# Substitutions in a minibinder against a gammaproteobacterial outer membrane protein

The target was an outer membrane protein from Gammaproteobacteria, or possibly one domain of it.

Target sequence: MQKTLSKETWIEGAIGYKSLASRSGKDVNVIIRNASGQFPPLGADIRQDDSGISVGMVGEEGHAWLSGVAENQKFTVVWGDSQHCSLHLPEHMEDTANRLILPCH

Starting binder sequence: SVEKLYNLAREKAREAFNEAKAKGGLSEDEEKRILEEKFAELIRVVRKEYAGDPEGFYKAQGKLARIFVNEFKRLKAAQ

Predicted starting complex, target first:
Amino acid sequence: MQKTLSKETWIEGAIGYKSLASRSGKDVNVIIRNASGQFPPLGADIRQDDSGISVGMVGEEGHAWLSGVAENQKFTVVWGDSQHCSLHLPEHMEDTANRLILPCH
Amino acid sequence: SVEKLYNLAREKAREAFNEAKAKGGLSEDEEKRILEEKFAELIRVVRKEYAGDPEGFYKAQGKLARIFVNEFKRLKAAQ
């Protein structure tokens, strides 16, 4: 872990971690819903399928902020003992997508 | 001020842990309700801090959710 970069982290609300320059990808504000309109519980972890790396965690009512993600990527939301559902980002997104509603299957 | 919010997230997680511990024998659903209640208390403060900045609010909520949940899990693992 680079000590200098972690100490230079910008912590002003929406401003991301300064060492994010070593990550490719975008930040995305998403709202997660299944076909019945339900949402994952607080604390559900969102993992990129290819890497297994966590890119975000569910807050209130299925809202999550995803970090370091890219168009067309796939994720698995996991919670509880074995509960999960799958997410897929669209092929085309603006650089800063906001309030993107994602179906979770 | 952001450091203050991170500390508040940990404080609210400890409050949730202490309430769950004091009641004892809670189901997963009862524990979930305590967590949701304490997280909502945190988010009411955060919403004031981010008045007029809805994108900033949701980014902060996401980061604070991880801090809150991780602290709660840490306390449970240590018991």

All structures and outcomes described here were computed, and none was measured in an assay.

## Step 1: I43→K

Lysine replaced the binder's I43, which lay in helix 2 against target E60. Predicted binding worsened greatly, and the starting sequence remained the working design. The variant could not be placed confidently on the target. Although lysine might seem a natural partner for glutamate, this position probably depended on nonpolar packing.

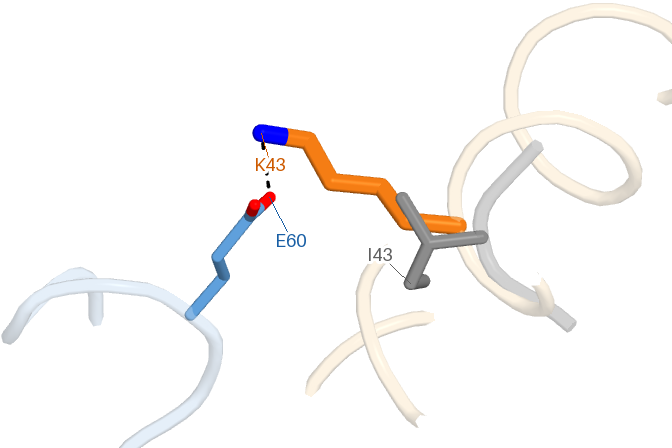
I43→K near target E60, with the old side chain gray, the new one orange and target residues blue. These views use one predicted model apiece and draw its polar contacts as dashes; some don't hold up in repeat predictions, and the text doesn't count them.

## Step 2: G56→Y/V69→Y

In binder helix 3, tyrosines replaced G56, which had no consistent target contact, and V69, which touched target G43 and M57. The prediction was far worse, and both were discarded. No reliable complex emerged. Tyrosine may have been too large at position 69, but neither substitution was tested alone.

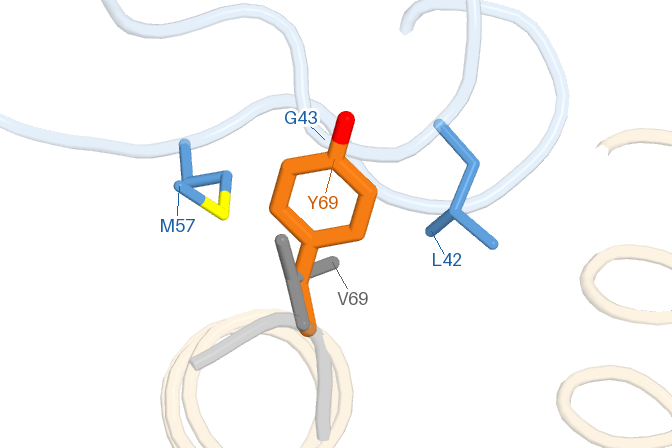
V69→Y overlaid on the earlier pose, beside target L42, G43 and M57.

## Step 3: K59→E

Binder K59, resting on target W65 from helix 3, became glutamate. The change was predicted to destabilize binding strongly and was dropped. E59 still touched W65, but the binder sat differently, suggesting that lysine's charge or length had helped to orient it.

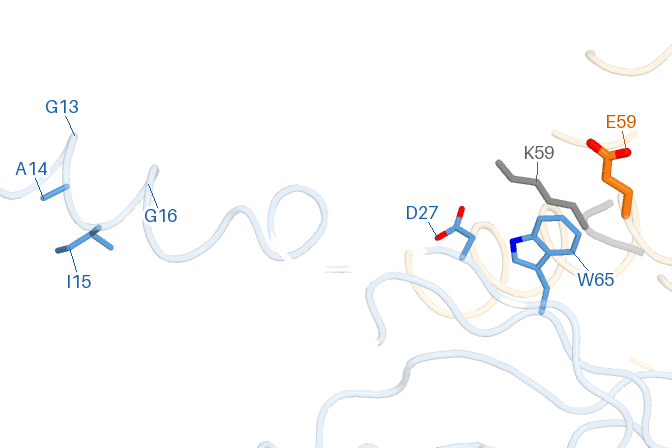
K59→E with target G13 to G16, D27 and W65.

## Step 4: L35→V/F39→M

This pair altered binder helix 2, where L35 grazed target L42 and F39 lay against L42 and E60. Modelled binding deteriorated sharply, so neither was kept. The binder's placement became uncertain. Losing the aromatic ring was a plausible cause, although the shorter valine may have contributed.

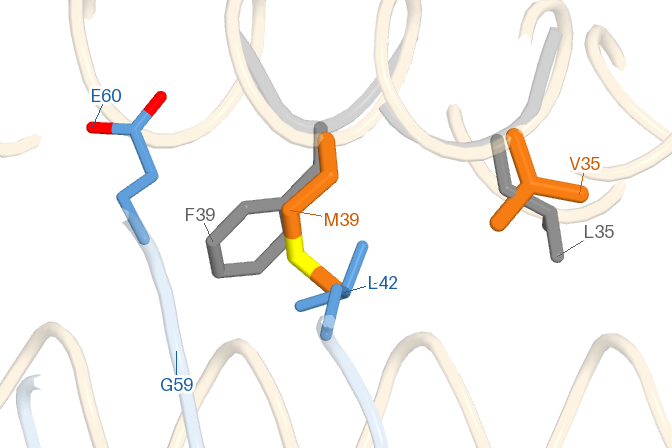
L35→V/F39→M overlaid on the earlier pose, beside target L42, G59 and E60.

## Step 5: R66→N

Asparagine replaced R66 in binder helix 3. The arginine had formed a salt bridge with target D45, hydrogen-bonded to S54 and the G56 backbone, and touched M57. The variant fared far worse in prediction and was rejected. N66 retained only the M57 contact, the binder shifted, and its V69 lost touch with M57. A short, neutral amide presumably lacked the reach and charge for this polar network.

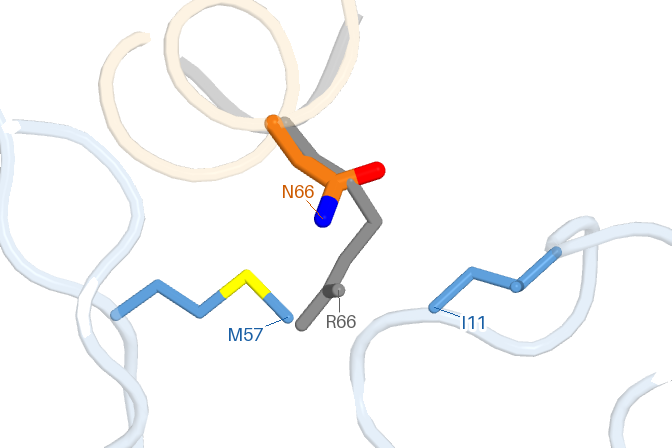
R66→N near target I11 and M57, with the old binder overlaid on the new pose.

## Step 6: A20→I/K32→Q

Binder A20, in helix 1, had no persistent target contact, while K32, in helix 2, leaned on target P41. Changing them to isoleucine and glutamine was predicted to stabilize binding, and both entered the working design. I20 still lacked a steady partner, whereas Q32 hydrogen-bonded to the backbone of target L42. An amide suits an exposed backbone group, but its contribution could not be separated from that of I20.

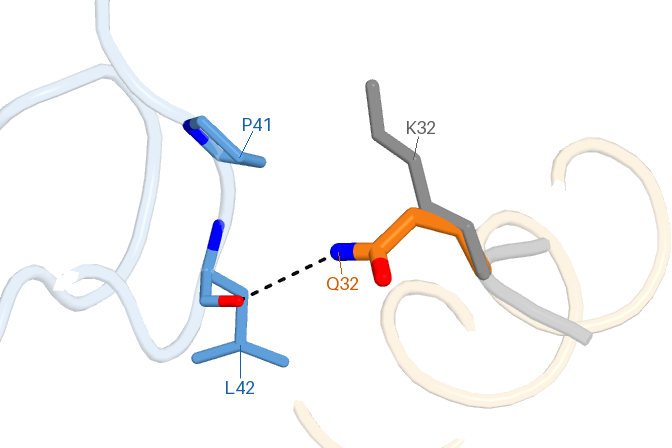
K32→Q beside target P41 and L42.

## Step 7: E36→Q

Binder E36, which touched target L42 from helix 2, was exchanged for its neutral amide. Expected binding fell steeply, and glutamate was retained. In a shifted complex, Q36 met target G43 and W79 and hydrogen-bonded to the G80 backbone. Binder Q32 and F39 also found new partners, but Q32 lost its bond to target L42, and F39 left G59 and E60. The new contacts apparently did not compensate.

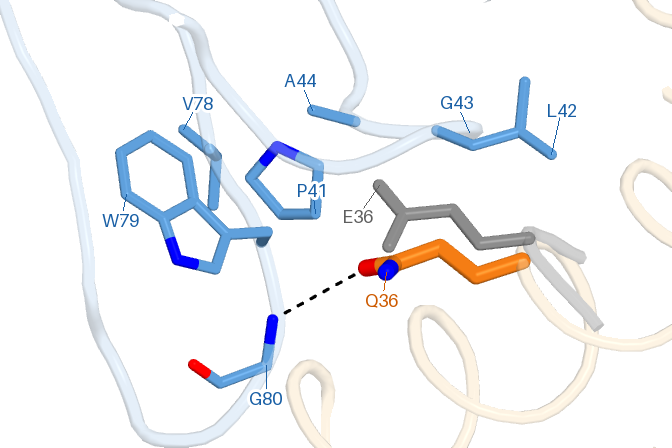
E36→Q near target L42, G43, W79 and G80, with the old binder overlaid on the new pose.

## Step 8: Q32→Y

Tyrosine replaced binder Q32, the helix 2 partner of the target's L42 backbone. The computed result was much worse, so glutamine stayed. Y32 preserved the hydrogen bond and lay against target P41 and L42, while binder E36 lost its L42 contact. The ring may have crowded out its neighbour, though the contacts hardly explained so large a decline.

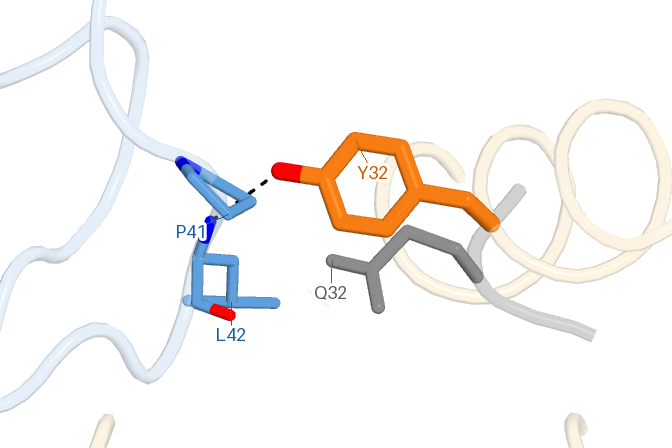
Q32→Y beside target P41 and L42.

## Step 9: F39→E/I43→L

In binder helix 2, glutamate replaced F39, which now touched target L42, G59 and E60, and leucine replaced I43, also against E60. The pair was modelled as highly destabilizing for binding and was set aside. No dependable binding arrangement was found. An acid near E60 could have added repulsion while removing aromatic packing, but leucine's part remained unresolved.

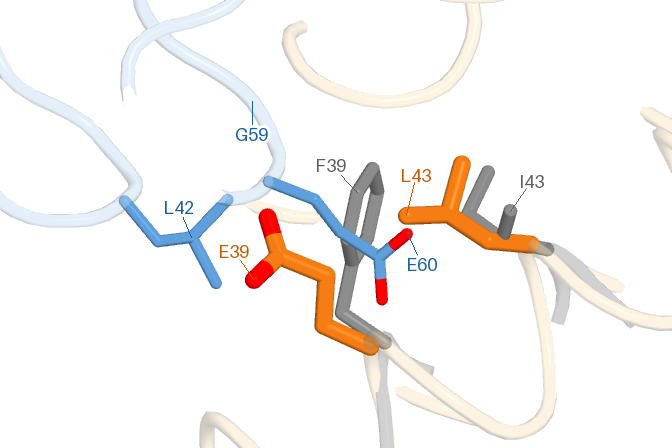
F39→E/I43→L overlaid on the earlier pose, beside target L42, G59 and E60.

## Step 10: L35→I/Q61→K

These substitutions affected binder L35, which brushed target L42 from helix 2, and Q61, which hydrogen-bonded to the target's E60 backbone from helix 3. Predicted binding weakened severely, and neither was adopted. The complex was too uncertain to interpret. Loss of the glutamine's bond was one possible cause, and isoleucine's branching within a helix another.

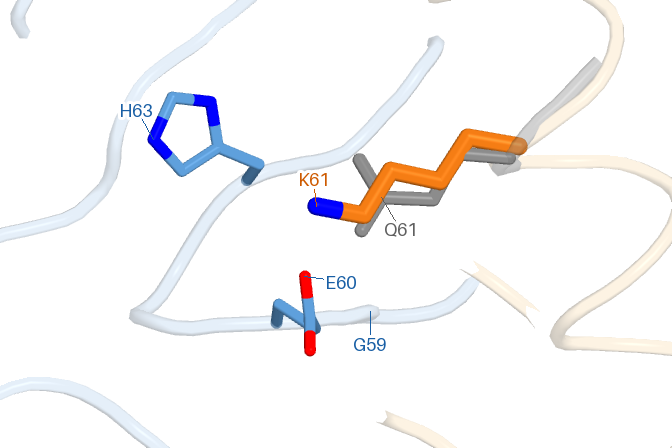
Q61→K overlaid on the earlier pose, beside target G59, E60 and H63.

## Step 11: K59→V

Valine replaced binder K59, the helix 3 lysine against target W65. The prediction came out far worse, and lysine was kept. V59 still touched W65, but binder K63 took over from E55 against that ring, and binder Y58 reached target R99. Together with K59→E, this suggested a need for a long, positive side chain beyond mere contact with W65.

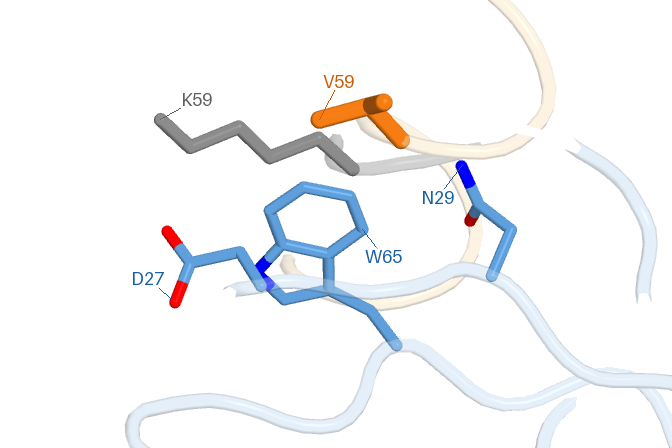
K59→V with target D27, N29 and W65.

## Step 12: Q61→S

Binder Q61, bonded to the target's E60 backbone, was shortened to serine. This was computed to destabilize the complex greatly and was not carried forward. S61 had no lasting target contact and the binder moved, probably because serine could not span the gap.

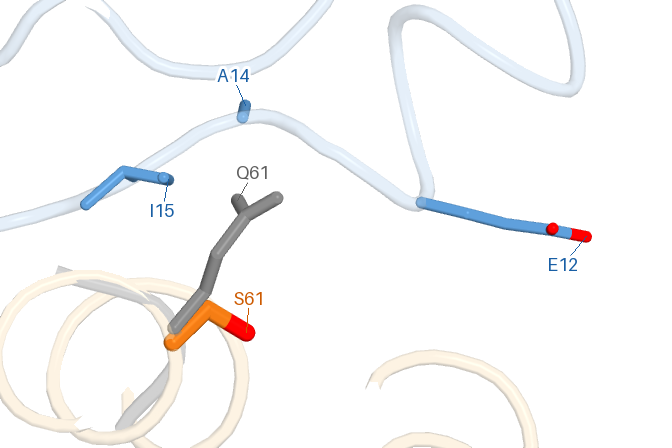
Q61→S with target E12, A14 and I15, the old binder overlaid on the new pose.

## Step 13: Q61→N

The same binder glutamine, partner of the target's E60 backbone, became asparagine. Modelled binding dropped substantially, leaving Q61 in place. N61 made the hydrogen bond, yet the binder shifted. An amide one methylene shorter could apparently reach the backbone only at a cost to the overall fit.

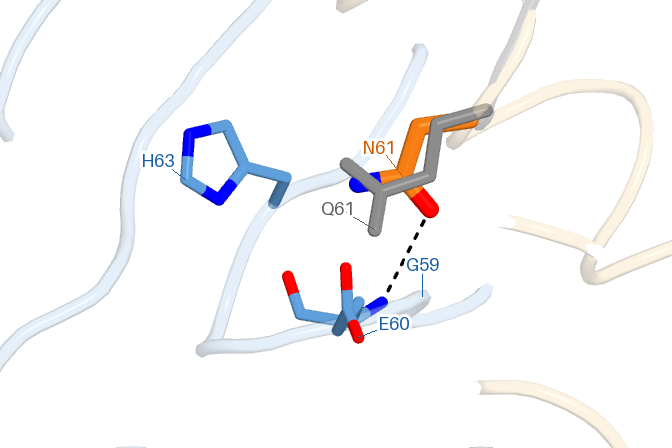
Q61→N near target G59, E60 and H63, with the old binder overlaid on the new pose.

## Step 14: E55→W/Y58→T

In binder helix 3, tryptophan replaced E55, which touched target W65, and threonine replaced Y58, which lay against target N29 and H63. The pair was predicted to be much worse and was discarded. W55 spread across target D27 to N29 and T96 to N98, with a backbone hydrogen bond to N29, while T58 touched only N29. Binder R47 gained a salt bridge with target E60. Losing the original W65 and H63 contacts may have outweighed these additions.

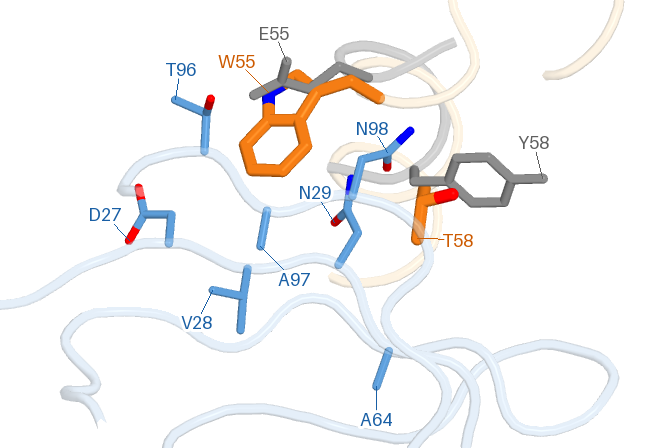
E55→W/Y58→T with target D27 to N29, A64 and T96 to N98.

## Step 15: I43→M

Methionine replaced binder I43, the helix 2 residue against target E60. The substitution was predicted to stabilize binding and joined the working design. M43 touched the same residue, so no new partner explained the gain. Its flexible, unbranched chain may have fitted E60 more closely while remaining nonpolar, unlike lysine.

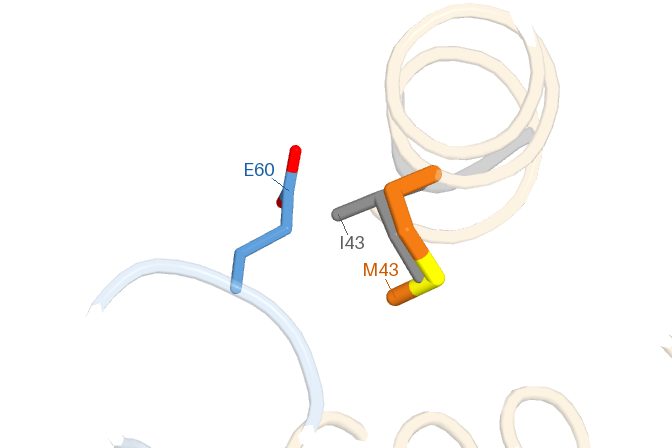
I43→M beside target E60.

## Step 16: Y58→I/R66→I

In binder helix 3, isoleucines replaced Y58, against target N29 and H63, and R66, which engaged target D45, S54 and M57. Expected binding worsened greatly, and both were rejected. I58 touched target N29 and R99, while I66 only skimmed M57. Binder E55 and A65 also lost their respective contacts with target W65 and M57. As with R66→N, the missing polar network probably mattered, though removing the tyrosine may have added to the loss.

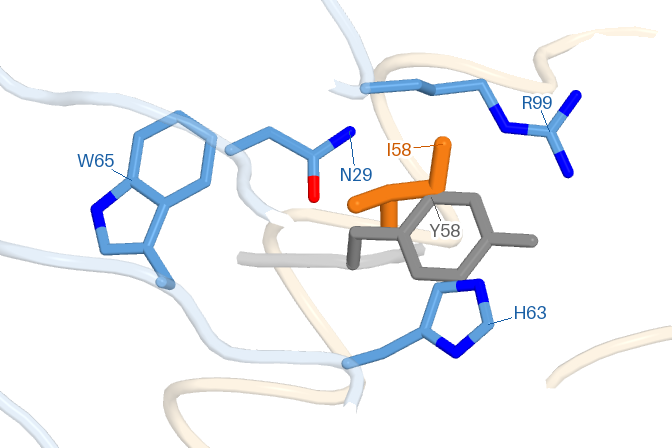
Y58→I with target N29, H63, W65 and R99.

## The design carrying A20→I/K32→Q/I43→M

The best design in the series combined the substitutions from steps 6 and 15. It was predicted to bind far better than the starting sequence, and its interface was modelled with confidence.

Final binder sequence: SVEKLYNLAREKAREAFNEIKAKGGLSEDEEQRILEEKFAELMRVVRKEYAGDPEGFYKAQGKLARIFVNEFKRLKAAQ

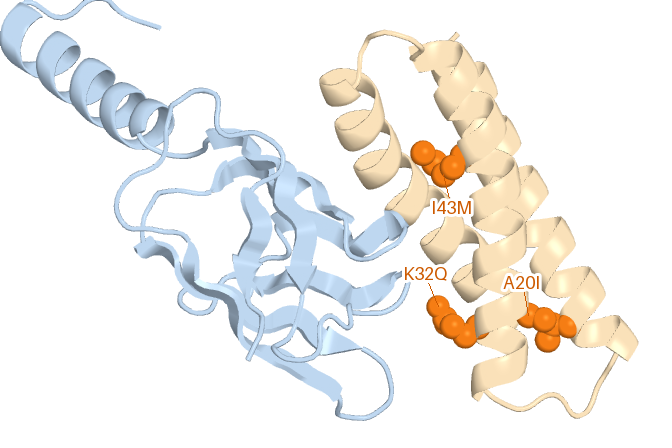
The whole final complex, with the target pale blue, the binder pale orange and the side chains that differ from the start as orange spheres.

The predictions favored an interface carried by binder helices 2 and 3. On helix 2, they favored glutamine at 32 for the target's L42 backbone (introduced together with I20), glutamate at 36 against L42, and a flexible, nonpolar methionine at 43 against E60. Phenylalanine at 39 covered target L42, G59 and E60, although its replacements were tested only in pairs.

On helix 3, they favored long polar side chains: lysine at 59 on target W65, glutamine at 61 for the E60 backbone, and arginine at 66 for D45 and S54. Paired substitutions gave weaker support for keeping binder E55 against target W65, an aromatic Y58 against N29 and H63, and a compact V69 against M57.

The changes to avoid, on these predictions, were shortening the side chains at binder positions 59, 61 and 66, neutralizing 36, placing a positive charge at 43 and putting a bulky ring at 32. Additional contacts were not favored when they came at the expense of existing ones.